# Nanobody replacements at a mixed surface of a DUF3293 protein

The site on this DUF3293 domain-containing protein from Xanthomonadaceae posed a problem of mixed chemistry. Prolines and leucines lay among acidic and basic side chains, so a binder had to cover nonpolar surface while accommodating charges of both signs. All structures and binding effects described here came from computation, not experiment.

Target sequence: MNDQHSIDDARLITLLHAYLAARYRWQSRSDWHDVVIGLPTPGLDLRYPDASSYGLLSAWNPQSDVRAPTENRRADKALEAELAATGLPCIPAFASAADRSWREPSWIVFGMQVEAFDALARRFGQLGTLWWRRESPVRLRMDARRPEGLEGDSDVDWLR

Starting nanobody: QVQLVETGGGLVQPGGSLRLSCAASGFTGSRSYMGWARQVPGKGLEWVSYITPSGNIFYQDSVKGRFTISRDNAKSTVYLQMNSLKPEDTAVYYCATFYYDDEDDYPYESWGQGTQVTVSS

Predicted complex (target, then binder):
């Protein structure tokens, strides 16, 4: 019998709340614009009229396990190269804790199908990502099974 | 430069209705988001409802079925019909529009001054 254990539920709930509370941002000229889970992104929709969807992900600290900056920069370069190979437009973004105790360089890719986006995020070990259709609310995607006893959140998709 | 003026706020008993109006001046594009946000005391701004450039309409879950947003493009006006009002709907309601200026290549946003809605016995 093969019994595999993933991240324990207490840590998963902690990370879920951290991702829901995090600040996600993109830049236009010298101004930063928020990406807020549960809200649309009018700035992106208006600036990029051809974008059908958006995916925000990072290559930093897979599974939210802190590692050396050189490893994170290498992974970020690898992610950038994979995104470039798709030919899809992308822009830099950032995610950070509200108190700025951590921050992660991120990317927003335009027009990637959600299945391909999830597969990409999984290859980079990313537990939480954002994906949304233009004019629709931002959704948090969790590459895990929803813990038993946790109420569903209308802005969160559990992938397993 | 777009200017927004809200009207229609006031004091109403629970279960009552109000209709908010927001008139835009200087606004000429059809590619805009228009909608309503509210400031509940002790909280940040939260979206209530909006109409997208393609005409899609979204509502915050707590107001769905009670509030109806509509737009009259000929008058550059957006309306919020608020029915079955509850004390938790008490807030300053702001009209907002998000639009794109092709000449500046920049996504702008404009906000009204706000109108107070108070739901109290």
């Amino acid at each position: 019998m093969n019994d595999q254990h993933s991240i324990d539920d207490a840590r998963l709930i902690t990370l879920l709340h951290a991702y829901l509370a995090a600040r996600y941002r993109w830049q236009s000229r010298s101004d930063w614009h928020d990406v807020v889970i549960g809200l649309p992104t009018p700035g992106l929709d208006l600036r990029y009229p051809d974008a059908s969807s958006y995916g925000l992900l990072s290559a930093w600290n897979p599974q939210s396990d802190v590692r050396a900056p050189t490893e994170n920069r290498r992974a970020d370069k690898a992610l950038e190269a994979e995104l470039a190979a798709t030919g899809l437009p992308c822009i830099p973004a950032f995610a950070s804790a509200a108190d700025r105790s951590w921050r992660e360089p991120s990317w927003i890719v335009f027009g990637m199908q959600v299945e391909a986006f999830d597969a990409l995020a999984r290859r980079f070990g990313q537990l939480g990502t954002l994906w949304w259709r233009r004019e629709s609310p931002v959704r948090l995607r969790m590459d895990a099974r929803r813990p038993e006893g946790l109420e569903g959140d209308s802005d969160v998709d559990w992938l397993r | 430069q777009v200017q927004l003026v809200e009207t229609g706020g006031g004091l109403v008993q629970p279960g009552g209705s109000l209709r908010l109006s927001c008139a835009a001046s200087g606004f000429t594009g059809s590619r805009s988001y228009m909608g309503w946000a509210r400031q509940v005391p002790g909280k940040g701004l939260e979206w209530v409802s909006y109409i997208t450039p393609s005409g899609n309409i979204f509502y915050q879950d707590s107001v769905k079925g009670r509030f109806t947003i509509s737009r009259d493009n000929a008058k550059s006006t957006v309306y919020l019909q608020m029915n079955s009002l509850k004390p938790e709907d008490t807030a300053v309601y702001y009209c907002a529009t998000f639009y794109y200026d092709d000449e500046d290549d920049y996504p702008y946003e404009s906000w009204g001054q706000g109108t107070q809605v108070t739901v109290s016995s």

Residues are numbered sequentially along each chain, not by an antibody scheme, and belong to the nanobody unless marked as the target's. Each candidate was made from, and compared with, the best design so far, called the working design.

## Arg31Tyr, Tyr33Trp, Tyr100Glu and Pro107Ala

In CDR1, Arg31 grazed target Leu46, while Tyr33 lay against target Pro40, Pro42, Asp45 and Leu46 and hydrogen-bonded to that aspartate. In CDR3, Tyr100 contacted target Leu46 and Arg47, and Pro107 met target Gly43. Replacing all four was predicted to be very harmful. No reliable pose emerged, so no single replacement could be blamed, and the starting design stayed.

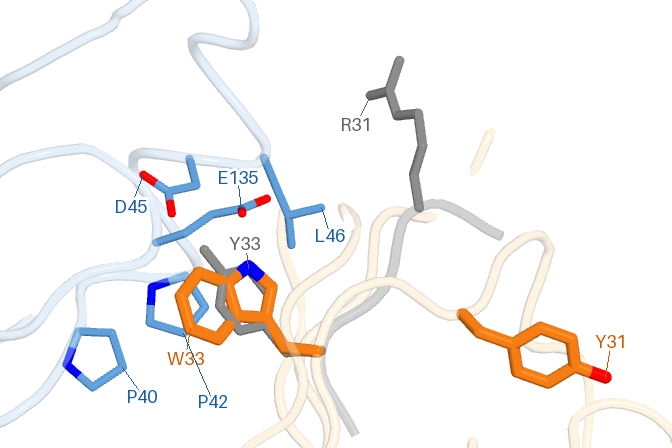
Tyr33Trp and Arg31Tyr near target Pro40, Pro42, Asp45 and Leu46, with old side chains gray, new ones orange and target residues blue. The close-ups each come from a single predicted structure, whose polar contacts are dashed; some don't hold up in repeat predictions, and the text doesn't count them.

## Phe58Glu and Phe98Tyr

Phe58 in CDR2 rested on target Glu135 and Pro137, and Phe98 in CDR3 on target Pro42. The modelled interaction got much weaker, and the pair was discarded. The binding arrangement was uncertain, but a carboxylate beside target Glu135 or a hydroxyl against a proline could each have been costly.

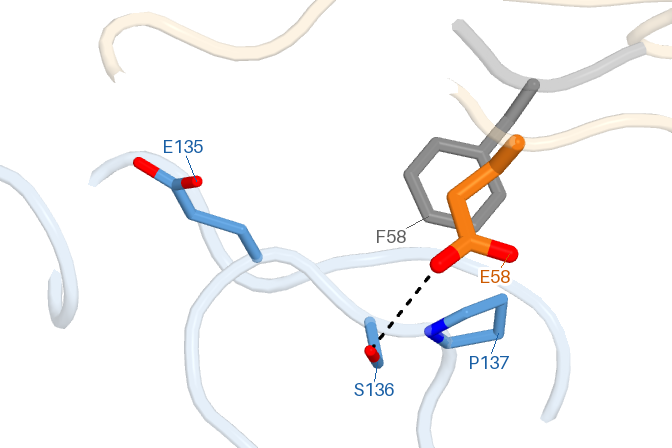
Phe58Glu beside target Glu135, Ser136 and Pro137.

## Tyr33Asp and Thr52Val

Tyr33 covered the patch around target Pro42, while Thr52 in CDR2 touched and hydrogen-bonded to target Glu135. This candidate was predicted to bind far worse and was dropped. It had no dependable pose. Aspartate plausibly traded a broad ring for repulsion from target Asp45, and valine lacked threonine's hydroxyl.

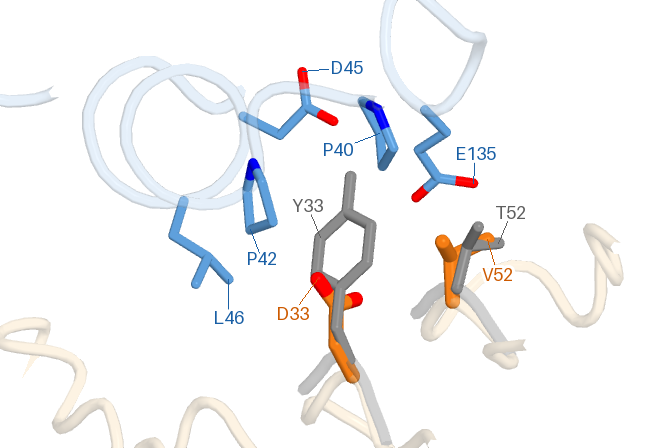
Tyr33Asp and Thr52Val, overlaid on the earlier pose near target Pro42, Asp45 and Glu135.

## Tyr33Trp, Phe58Leu, Tyr106Glu and Pro107Val

Tyr33, Phe58 and Pro107 had the contacts already described. Tyr106 in CDR3 leaned on target Arg29 and Asp31, hydrogen-bonding to the latter. The predicted effect was positive, and this became the working design.

Trp33 lost the hydrogen bond but kept all four packing partners and also reached target Glu135. Leu58 met target Pro40 and Glu135, and Val107 stayed on target Gly43. Glu106 hydrogen-bonded to target Ser28, although it sat near the like charge of target Asp31. Wider coverage by the indole may have helped, but the four replacements were not separated.

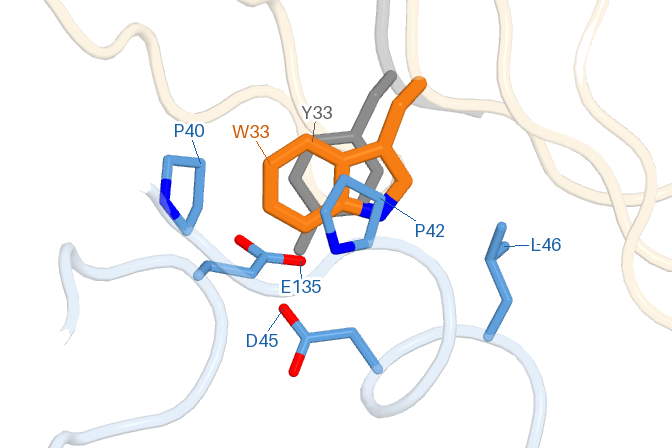
Tyr33Trp against target Pro40, Pro42, Asp45, Leu46 and Glu135.

## Ser32Asn, Thr52Asp, Asp104Gln and Glu106Arg

Ser32 in CDR1 only brushed target Leu46, as Asp104 in CDR3 did target Arg29. Thr52 and Glu106 were hydrogen-bonded to target Glu135 and Ser28, respectively. These replacements were predicted to be harmful and were not kept.

The nanobody adopted a different pose, with Asn32 bonding to target Lys77 and Gln104 to the backbone of target Ser30. Neither Asp52 nor Arg106 held a steady contact. Repulsion between Asp52 and target Glu135 may have disfavored the original arrangement.

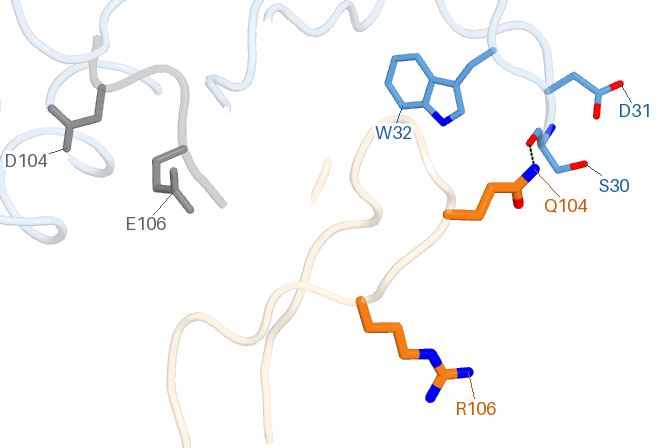
Glu106Arg and Asp104Gln near target Ser30, Asp31 and Trp32, with the old binder overlaid on the candidate's pose.

## Leu58Gln, Phe98Tyr, Asp105Gly and Val107Ala

Leu58 touched target Pro40 and Glu135, Phe98 target Pro42, and Val107 target Gly43. Asp105 in CDR3 formed salt bridges with target Arg29 and Arg47. The predicted effect was strongly negative, leaving the working design unchanged. No credible pose was found, perhaps because the set removed a charge partner while making three nonpolar contacts smaller or more polar.

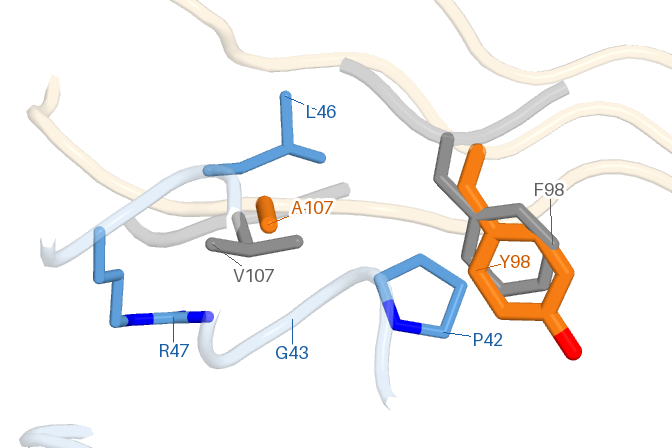
Val107Ala and Phe98Tyr near target Pro42, Gly43, Leu46 and Arg47.

## Tyr50Leu and Thr52His

In CDR2, Tyr50 lay on target Pro40 and Thr52 donated a hydrogen bond to target Glu135. The modelled interaction got weaker, so neither replacement was retained. Both new residues touched the same partners, but His52 made no hydrogen bond. That loss, or the removal of an aromatic face from the proline, could explain the decline.

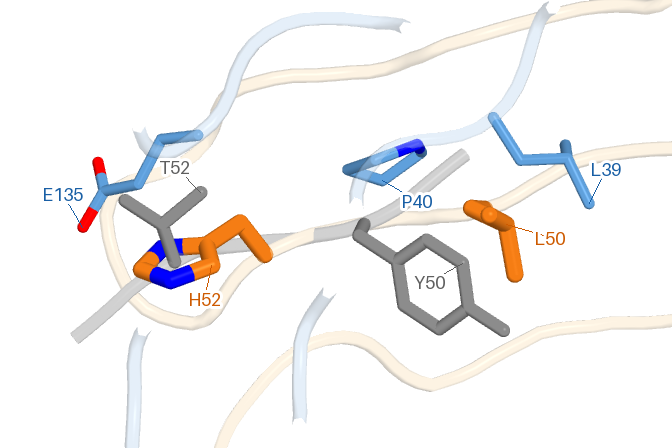
Tyr50Leu and Thr52His beside target Leu39, Pro40 and Glu135.

## Trp33Tyr, Asp104Gln, Glu106Asn and Val107Tyr

Trp33 spanned the patch around target Pro42, and Asp104 skimmed target Arg29. Glu106 bonded to target Ser28, and Val107 sat on target Gly43. The candidate was predicted to bind worse and was set aside.

Tyr33 regained its bond to target Asp45 but lost target Leu46, and Gln104 remained peripheral. Asn106 bonded to target Asp31. Tyr107 added packing on target Trp26 and His33, with a hydrogen bond to the histidine, and framework Trp47 reached target Gly38. These additions apparently did not offset the losses, possibly including the indole's coverage.

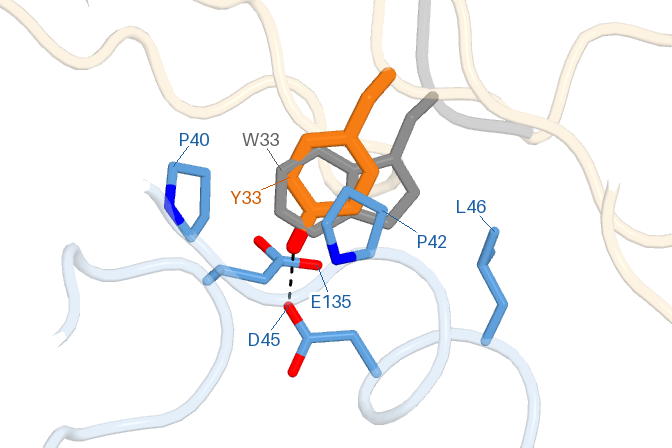
Trp33Tyr against target Pro40, Pro42, Asp45, Leu46 and Glu135.

## Gly55Asp and Phe98Val

Gly55 in CDR2 had no steady partner, whereas Phe98 contacted target Pro42. The pair was predicted to be harmful and was rejected. The pose shifted, neither new residue held a contact, and Thr52 stopped packing on target Glu135. The smaller valine may have contributed, or aspartate may have disturbed a loop that relied on glycine's flexibility.

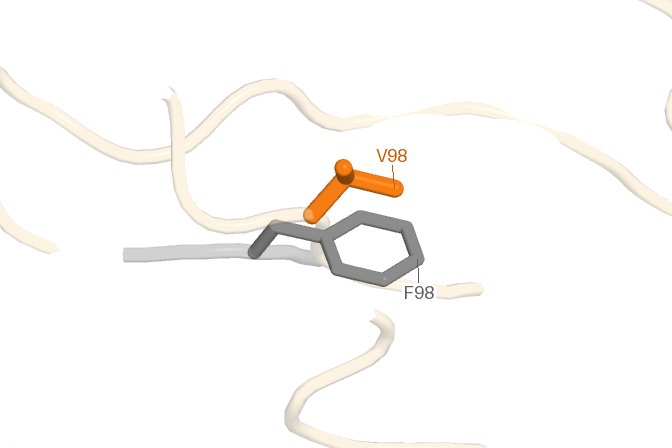
Phe98Val, with the old binder overlaid on the candidate's pose and no target residue near enough to draw.

## Trp33Thr and Tyr100Arg

Trp33 covered the patch around target Pro42, and Tyr100 lay along target Leu46 and Arg47. Predicted binding was far worse, and the working design stood. The pose could not be established. Threonine probably left much of the patch bare, and arginine may have been repelled by target Arg47.

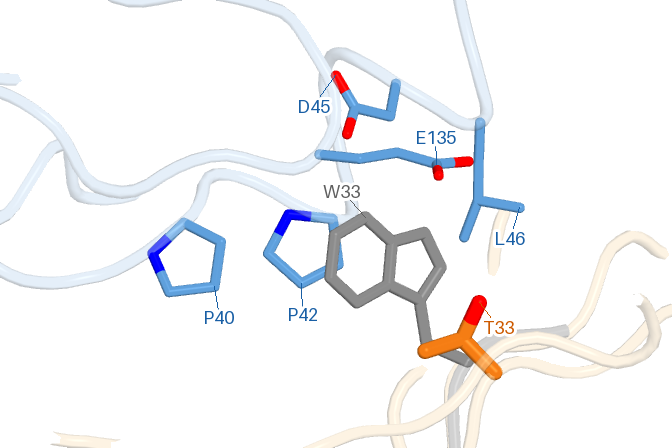
Trp33Thr, overlaid on the earlier pose near target Pro40, Pro42, Asp45 and Leu46.

## Gly29Phe and Asp104Tyr

Gly29 in CDR1 made no lasting contact, and Asp104 only grazed target Arg29. The modelled interaction got much stronger, and both replacements entered the working design.

Phe29 still had no steady partner. Tyr104 made a backbone hydrogen bond with target Arg29, and Asp105 gained packing on target Arg47. Better positioning of the loops was one possibility, but these modest contact changes did not explain so large a gain.

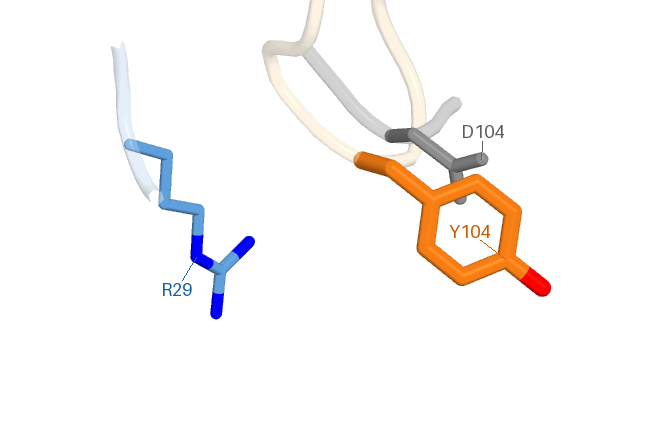
Asp104Tyr beside target Arg29.

## Leu58Arg and Tyr100Ser

Leu58 now rested on target Pro40, while Tyr100 still touched target Leu46 and Arg47. The predicted effect was negative, and the candidate was dropped. Arg58 contacted target Pro137 instead. Ser100 kept only the leucine, although Val107 picked up target Arg47. Reduced nonpolar coverage at either position was a plausible cause.

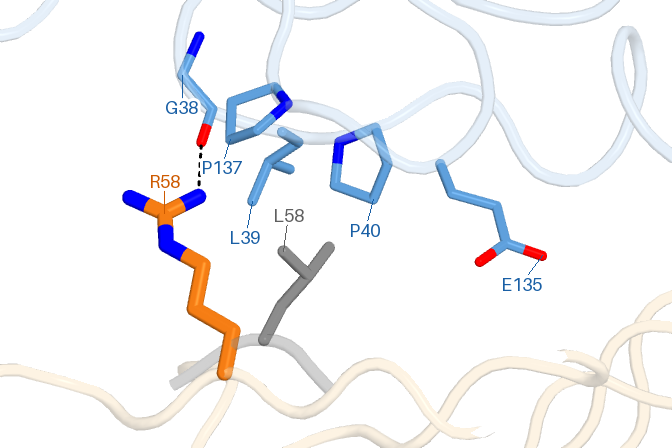
Leu58Arg near target Leu39, Pro40, Glu135 and Pro137.

## Tyr99Arg and Asp105Phe

Tyr99 in CDR3 lay at the fringe of target Leu46, while Asp105 packed against target Arg47 and formed a salt bridge with it. Together the replacements were predicted to be very harmful, and neither was kept. Arg99 remained marginal, and Phe105 only brushed target Arg29 and Arg47. The lost salt bridge was the likeliest cause, perhaps compounded by added positive charge.

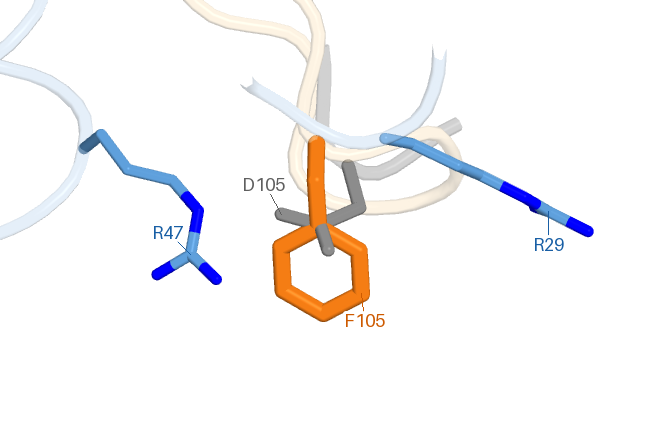
Asp105Phe near target Arg29 and Arg47.

## Thr52Ser and Phe98Val

Thr52 was hydrogen-bonded to target Glu135, and Phe98 sat on target Pro42. This pair was predicted to be harmless but offered no clear gain, so the working design stayed. Ser52 preserved the bond, and Val98 touched target Pro42 and Leu46. Valine could thus serve here, which suggested that Gly55Asp or the different background had mattered in the earlier decline.

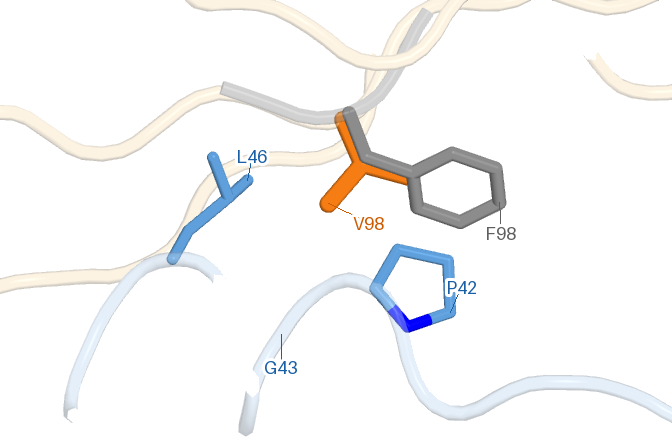
Phe98Val near target Pro42, Gly43 and Leu46.

## Ser32Ala and Thr52Ser

Ser32 now had no steady target contact, and Thr52 still bonded to target Glu135. The candidate was predicted to bind better and became the working design. Ala32 made no steady contact either, while Ser52 kept both the packing and the hydrogen bond. The contacts did not explain the gain, and neither replacement was tested alone.

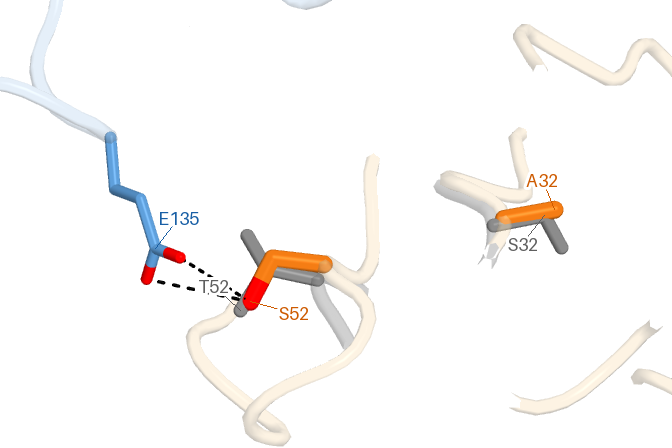
Thr52Ser and Ser32Ala, with target Glu135.

## What this target wants from a binder

That last candidate was the best overall and was predicted to bind far better than the start, with a confidently modelled interface. It carried Gly29Phe, Ser32Ala, Tyr33Trp, Thr52Ser, Phe58Leu, Asp104Tyr, Tyr106Glu and Pro107Val.

Final nanobody: QVQLVETGGGLVQPGGSLRLSCAASGFTFSRAWMGWARQVPGKGLEWVSYISPSGNILYQDSVKGRFTISRDNAKSTVYLQMNSLKPEDTAVYYCATFYYDDEYDEVYESWGQGTQVTVSS

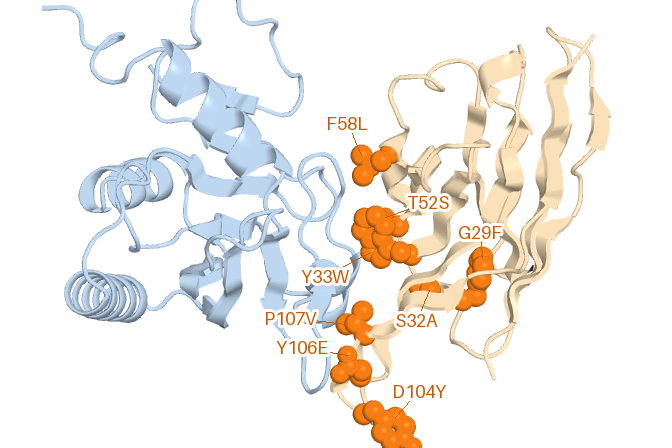
The final complex, with the target pale blue, the nanobody pale orange and side chains differing from the start as orange spheres.

The predictions favored a large aromatic at position 33, covering target Pro40, Pro42, Asp45 and Leu46. Around it, Trp47, Tyr50, Leu58, Phe98 and Val107 supplied nonpolar contact from target Leu39 to Gly43. Target Glu135 suited a small hydroxyl side chain at 52, supported by hydrogen bonds from Ser54 and Asn56. Target Arg47 suited an aromatic at 100 and a carboxylate at 105. At the edge, Glu106 bonded to target Ser28, Ser30 and His33 despite nearby target Asp31, and Tyr104 with Phe29 brought a large predicted gain.

The predictions disfavored sets with small polar residues at 33, loss of the hydroxyl at 52 or the acid at 105, polar or charged residues at 58, loss of the ring at 100, tyrosine at 98 or alanine at 107. Because every candidate combined replacements, these preferences remained inferences about individual positions.